Biochemist: The target is Nudix hydrolase 18 from birds: MGEAPAAELDAVLGGGGWDVGANFEGPPPPTGPVRLGRNACYVVLAVLFNEEDEVLLVQEAKAECRGRWYLPAGRMEPGEGIVAAMRREVKEETGLECQPLSLLALEERGPAWIRFAFLARPTGPPDGHWCPL

The starting binder is a nanobody, numbered sequentially along its chain: QVQLQESGGGLVQPGGSLRLSCAASGSIVSDYDVGWYRQAPGKQREPVAISVSEVILVYAEPVKGRFTISRDNAQNKVYLQMNSLKPEDTAVYYCWLFDPPEDEASWGQGTQVTVSS

Structure prediction before any mutation:
């Protein structure tokens, strides 16, 4: 840790190596297979832009969240592909079919919770499932 | 328990600027999705800007290009920079934090922004 950089450089130049003093320990992995809905949660989230570059938000129906508009999102179900999950959540919450365009971000929060954020384009008009602003 | 306190509101002339600040306690802002919502008299509360984690920034169409959401993780604060203000921006502005794993949201008490001649 407090070794001078010259010692590390000498090791590399001599064809050896050097000790990395970083601590890479993390929480222990699950002891069995990853199982969505039991010991792991994958969440999909969609950023939908229409032809006017407007983003689609949905309103939460729960009373404690009244007035909250957020991006379409939900949990991936066991046996479901991640893109299929994104399309399903968008359809369930907005009534829209969509075309996935790219993965914008992947975020891990704590062990076994991962969110996949997609960029997508709607392919039809809303059928009235979401609440207006 | 998460507690949110907005500040920086006030009276401003059209075309002016304000910077809203939201101080969070009982939480670490970097662990949340964050946002600003507003509510004009007689209207429903509407989103203004949402930061999904720190990488995806989404703005309501009426404020796009004029408002910027940002965070200061060192001070545990969220900001809304509001430029080119219009009378239609008059509202109470609320800070919002969302914890996606727990599906839980927290709201501030709001700060009044009034844009008038």
């Amino acid at each position: 840790m407090g070794e001078a950089p010259a010692a590390e450089l000498d090791a590399v130049l001599g064809g050896g190596g050097w000790d990395v003093g970083a601590n890479f320990e993390g929480p222990p992995p699950p002891t069995g297979p990853v199982r969505l809905g039991r010991n792991a949660c994958y969440v999909v989230l969609a950023v939908l832009f229409n032809e006017e570059d407007e983003v689609l938000l949905v309103q939460e129906a729960k009373a404690e969240c009244r007035g909250r508009w957020y991006l379409p999102a939900g949990r991936m179900e066991p046996g479901e592909g991640i893109v299929a999950a994104m399309r399903r959540e968008v359809k369930e919450e907005t009534g829209l079919e969509c075309q996935p365009l790219s993965l914008l971000a992947l975020e891990e929060r704590g062990p076994a919770w991962i969110r996949f954020a997609f960029l997508a384009r709607p392919t039809g008009p809303p059928d009235g499932h979401w609440c207006p602003l | 328990q998460v507690q949110l306190q907005e500040s920086g509101g006030g009276l401003v002339q059209p075309g002016g600027s304000l910077r809203l600040s939201c101080a969070a306690s009982g939480s670490i802002v970097s662990d949340y999705d964050v946002g600003w919502y507003r509510q004009a008299p007689g209207k429903q509360r509407e989103p203004v800007a949402i930061s999904v984690s720190e990488v995806i920034l989404v703005y309501a169409e009426p404020v796009k290009g004029r408002f910027t959401i940002s965070r200061d993780n060192a001070q545990n604060k969220v900001y809304l920079q509001m430029n080119s203000l219009k009378p239609e921006d008059t509202a109470v502005y609320y800070c919002w934090l969302f914890d996606p794993p727990e599906d839980e949201a927290s709201w501030g008490q709001g700060t009044q922004v009034t844009v008038s001649s």

Structural biologist: All the structures and binding effects we discuss are computed, not measured in a laboratory.

Biochemist: Suppose W96D is introduced into the binder's CDR3. What happens to binding?

Structural biologist: Probably little change. W96 lies against the target's R68 and Y70, whereas aspartate forms a salt bridge with R68 and gives up the packing. The two may roughly offset each other. The starting sequence remains the working design.

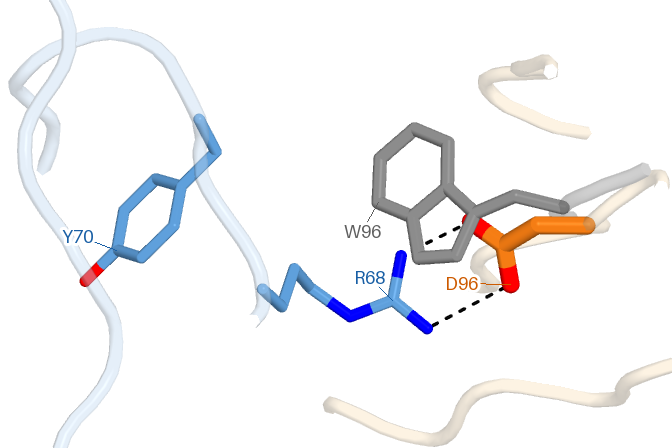
W96D beside target R68 and Y70, with the old side chain gray, the new one orange and target residues blue. Only one of the repeated predictions is pictured each time, with dashes for its possible hydrogen bonds; the text counts only contacts that most of the models share.

Biochemist: Does I50S/V55Y, in CDR2, give better affinity than the working design has?

Structural biologist: No, predicted affinity is far poorer. Binder I50 packs against target Y70, and binder V55 grazes target A105. The variant cannot be placed reliably on the target, so lost packing and added bulk are both only suspects.

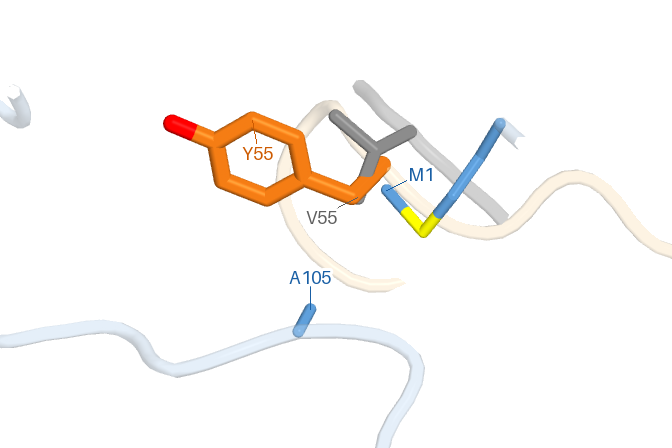
V55Y with target M1 and A105.

Biochemist: What does D31E, in CDR1, do to affinity?

Structural biologist: It leaves predicted affinity about where it is. Either residue hydrogen-bonds to target R109 through the backbone, which may explain why side-chain length matters little. Binder D33 loses its salt bridge to R109 at no evident cost. D31 stays.

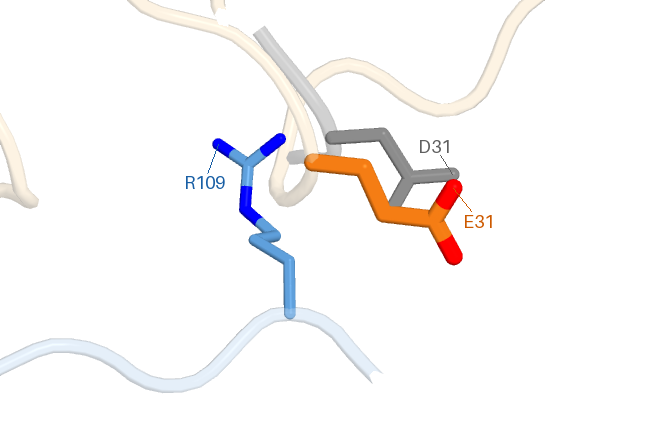
D31E beside target R109.

Biochemist: Does D103Y, in CDR3, make the binder less effective?

Structural biologist: No, it is predicted to bind about equally well. Salt bridges to target K62 and R68 give way to a hydrogen bond with target E60, and binder D33 again lets go of R109. Those bridges appear dispensable, but the replacement is not adopted.

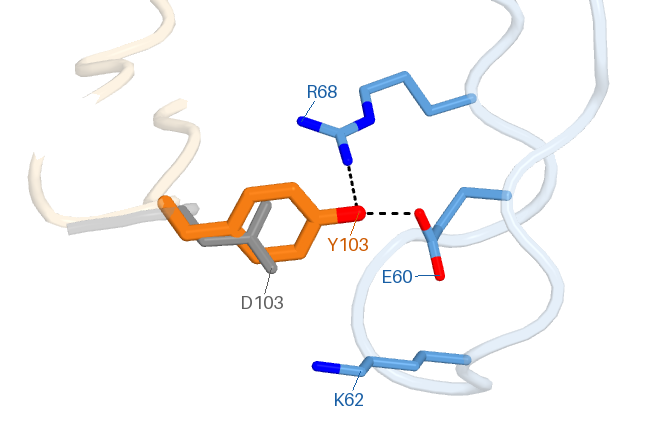
D103Y with target E60, K62 and R68.

Biochemist: Does the D33P variant lose affinity?

Structural biologist: Yes, the predicted loss is large. In CDR1, D33 hydrogen-bonds to target Y70 and forms salt bridges with R109 and R115. Proline can do neither and may also distort the backbone, though no dependable pose emerges to show which matters. D33 stays.

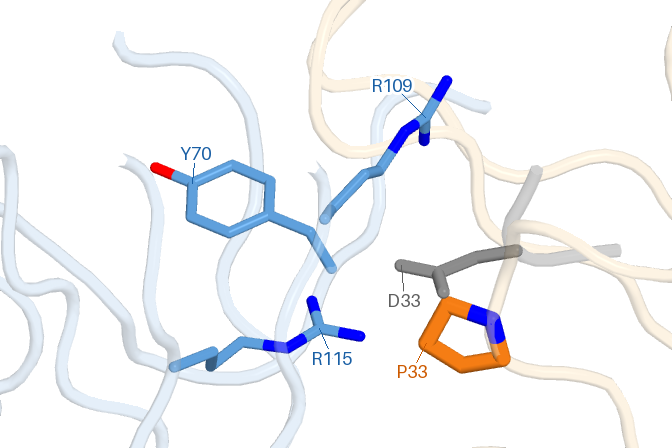
D33P with target Y70, R109 and R115.

Biochemist: Suppose we introduce S53M/P101M. What happens?

Structural biologist: Binding likely improves. In CDR2, S53 only brushes target E107 and R115, while methionine reaches across the strand residues A105, L106, E107, R115 and A117. In CDR3, M101 packs against target R109 and W113 as proline does. Binder V52 gains target L71 and binder P100 gains R115, while D33 loses its R109 bridge and its unfavorable closeness to E107. The broad reach of M53 is a plausible cause, but the replacements are not tested separately. Both enter the working design.

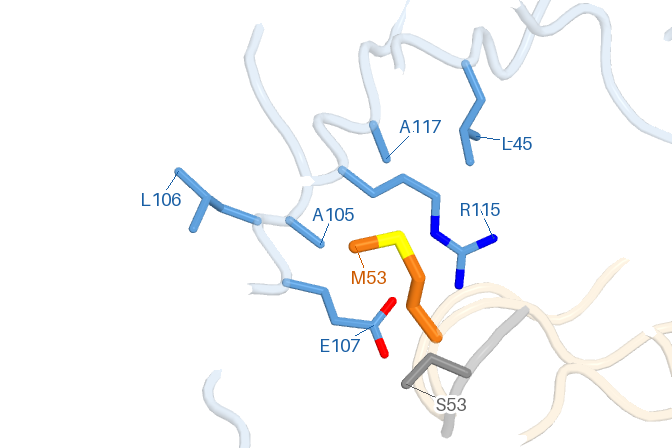
S53M, with the old binder laid onto the new pose, among target L45, A105, L106, E107, R115 and A117.

Biochemist: Does I50R give better affinity than this working design has?

Structural biologist: No, poorer predicted affinity. I50 now only grazes target L57 and W69. Arginine hydrogen-bonds to the W69 backbone, but binder V52 loses touch with L71. One hydrogen bond probably cannot pay for placing a charge among hydrophobic residues, so I50 stays.

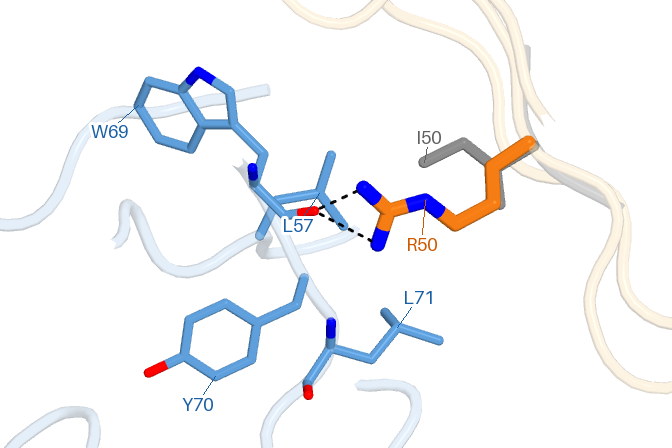
I50R with target L57, W69, Y70 and L71.

Biochemist: What does D103N do to affinity?

Structural biologist: Very little, by prediction. The salt bridge with target R68 dwindles to a glancing contact. As with tyrosine, removing this charge seems harmless, and the working design is unchanged.

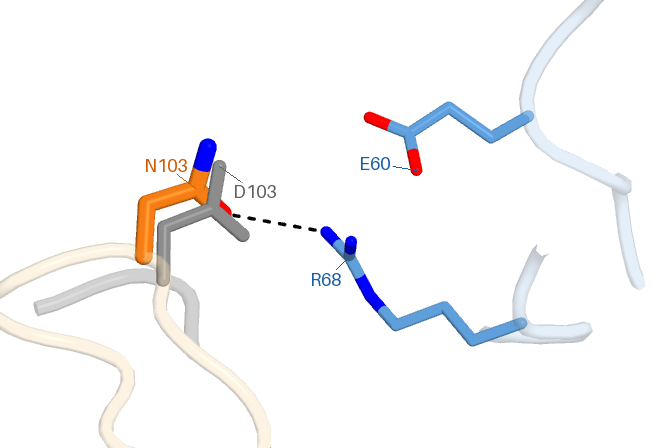
D103N near target E60 and R68.

Biochemist: Does D31P/I56Y make the binder less effective?

Structural biologist: Yes, much less in the prediction, and the pose shifts. P31 packs against target R109 and W113, and its backbone hydrogen bond goes to R115 instead of R109. In CDR2, Y56 touches target V47 as isoleucine does. Binder S30 gains a hydrogen bond to target E107, while P100 loses R109. Backbone restraint or extra bulk could be unseating the binder; neither replacement is kept.

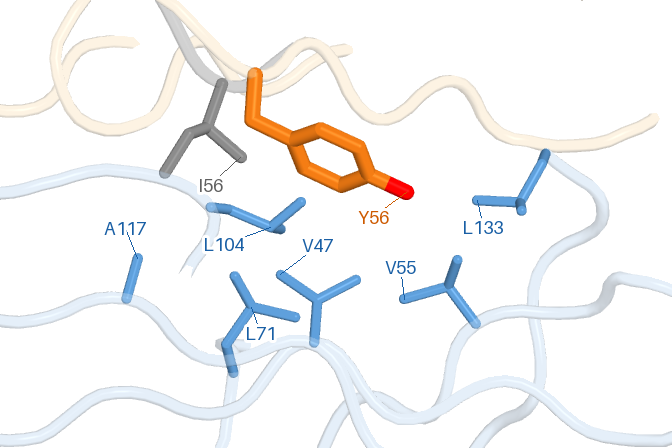
I56Y among target V47, V55, L71, L104, A117 and L133.

Biochemist: Does the V52L/M101D variant lose affinity?

Structural biologist: Yes, it is expected to. In CDR2, leucine keeps valine's contacts with target Y70 and L71. D101 gives up packing on target R109, still touches W113, and adds hydrogen bonds to W113 and R75 and a salt bridge with R75. Binder I56 loses target V47. The new polar contacts may not repay the lost packing, but either replacement could be responsible. Both are dropped.

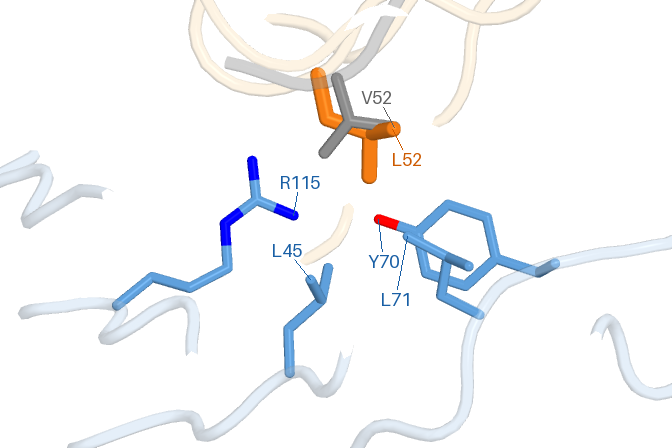
V52L with target L45, Y70, L71 and R115.

Biochemist: Suppose I50F goes in. What happens to binding?

Structural biologist: It likely improves. Where isoleucine skims target L57 and W69, phenylalanine packs against L57 and Y70. Binder D33 also settles against Y70, although V52 loses L71 and I56 loses V47. A large nonpolar ring seems to fill this space better than isoleucine, without arginine's charge. F50 joins the working design.

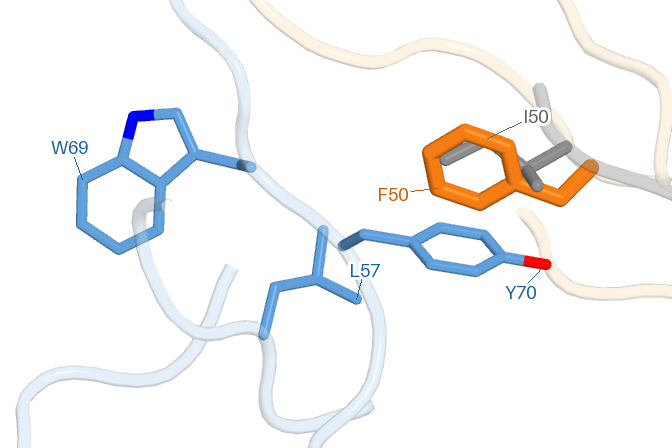
I50F with target L57, W69 and Y70.

Biochemist: Does V55A/F98H give better affinity than that?

Structural biologist: No, computed affinity is poorer. Binder position 55 loses its faint contact with target A105. In CDR3, F98 rests on target Y70, whereas histidine only brushes R68. Binder D103 regains its R68 bridge. Lost aromatic packing is a reasonable explanation, though V55A may contribute. The pair is set aside.

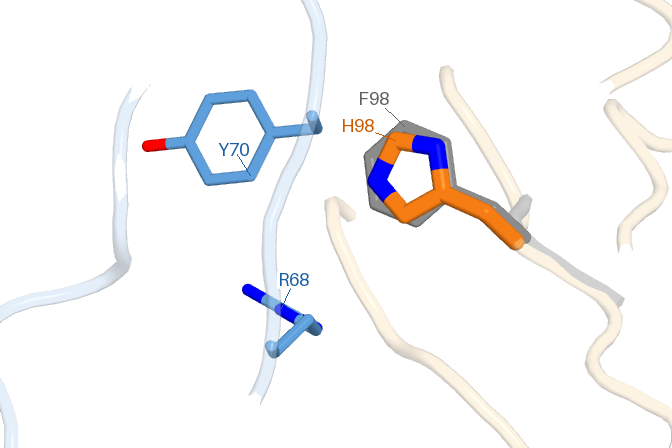
F98H beside target R68 and Y70.

Biochemist: What does F50I/E54G do to affinity?

Structural biologist: It reduces predicted affinity. Isoleucine hardly reaches target L57 and no longer packs on Y70, while binder position 54, in CDR2, makes no lasting contact either way. Binder V52 trades target L45 for L71, I56 recovers V47, and D33 stops packing on Y70. This fits the earlier benefit of F50, although glycine's effect is not isolated. F50 and E54 stay.

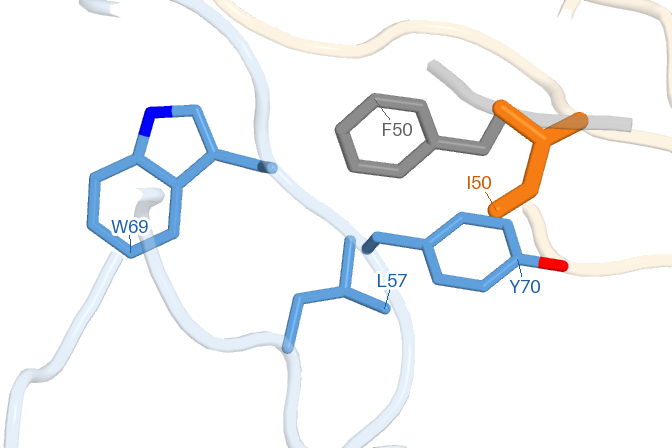
F50I with target L57, W69 and Y70.

Biochemist: Does D31K make the binder less effective?

Structural biologist: No, it is modelled as about equally effective. The backbone hydrogen bond to target R109 survives the charge reversal, and binder D99 gains a salt bridge with R109. Side-chain charge seems unimportant here, and D31 remains.

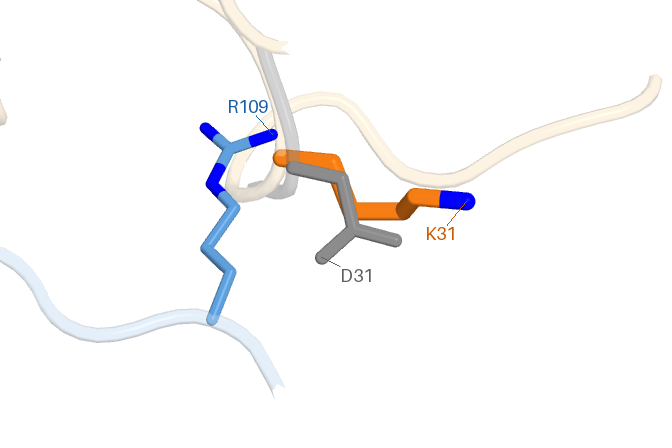
D31K beside target R109.

Biochemist: Does the Y32W/P100W variant lose affinity?

Structural biologist: Yes, a great deal in the prediction. In CDR1, either ring at position 32 just grazes target R109. In CDR3, W100 keeps proline's contacts with target W113 and R115, loses R109, and reaches V43, Y70 and A73. Binder Y37 gains R68, but F98 loses Y70. Tryptophan may displace F98 or alter the loop's shape, though the contacts do not settle the cause. Neither replacement is kept.

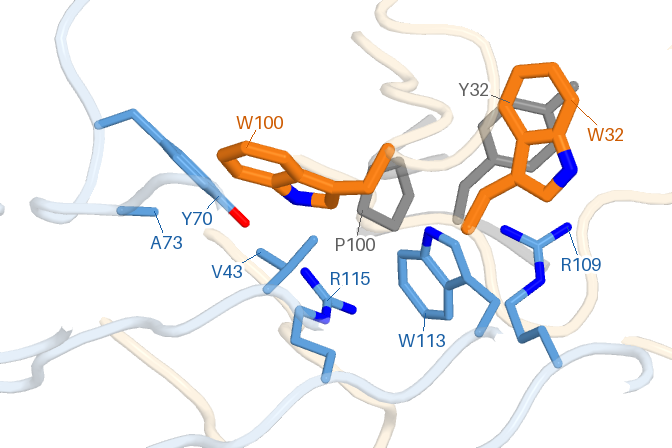
P100W and Y32W with target V43, Y70, A73, R109, W113 and R115.

Biochemist: Suppose the binder carries V58L/A105D. What happens?

Structural biologist: Binding likely improves. In CDR2, V58 packs on target V55, whereas leucine packs on target L71. In CDR3, binder A105 has no stable contact, but aspartate lies against target R68 and forms a salt bridge with it. Binder V52 loses L45 and P100 loses R109. Either new contact could account for the gain, and both replacements are kept.

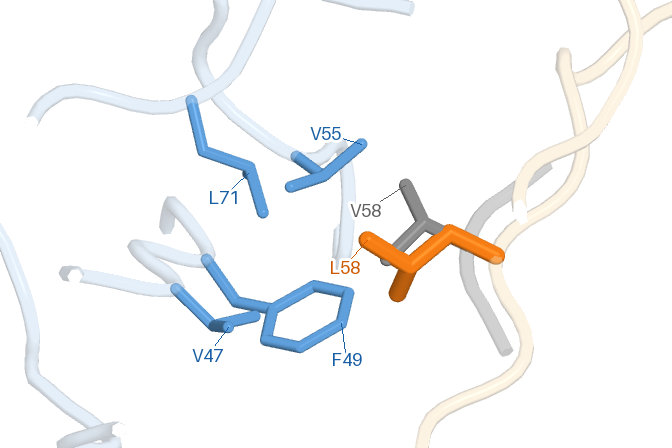
V58L with target V47, F49, V55 and L71.

Biochemist: Which design is best overall?

Structural biologist: That one, carrying I50F/S53M/V58L/P101M/A105D. It has a confidently modelled interface and is predicted to bind far better than the start: QVQLQESGGGLVQPGGSLRLSCAASGSIVSDYDVGWYRQAPGKQREPVAFSVMEVILLYAEPVKGRFTISRDNAQNKVYLQMNSLKPEDTAVYYCWLFDPMEDEDSWGQGTQVTVSS

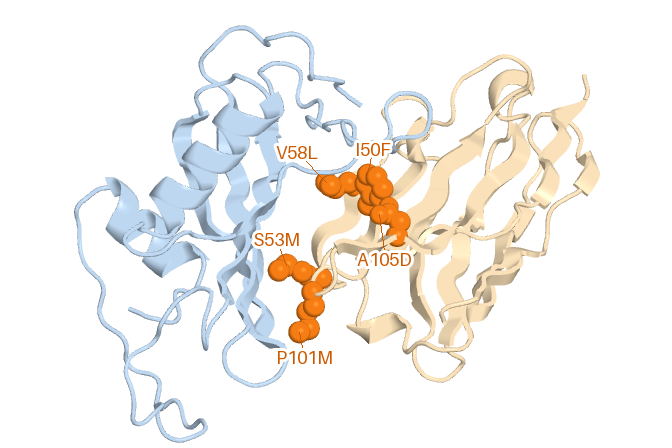
The whole final complex, with the target pale blue, the binder pale orange and side chains that differ from the start as orange spheres.

Biochemist: What does this target want from a binder?

Structural biologist: The predictions favor nonpolar packing around the target's R68 to L71 loop, from binder F50, V52, L58, W96 and F98, with framework Y37 hydrogen-bonding to the W69 backbone and P47 resting on L57, W69 and L133. They also favor a long, flexible side chain at binder 53 across the strands, with P100 and M101 against target W113. Acidic residues suit binder 33, facing R115, and apparently 105, facing R68, while charge matters little at 31 or 103. The support for the aromatic ring at 50 is clearest, since it is tested alone.

They disfavor arginine at binder 50 and proline at 33. Shrinking 50 or 98, adding bulky rings at 55, 56 or 100, and placing proline at 31 or aspartate at 101 also look risky, though each appears only in a pair. Extra contacts alone do not ensure better predicted binding, especially when existing packing is lost.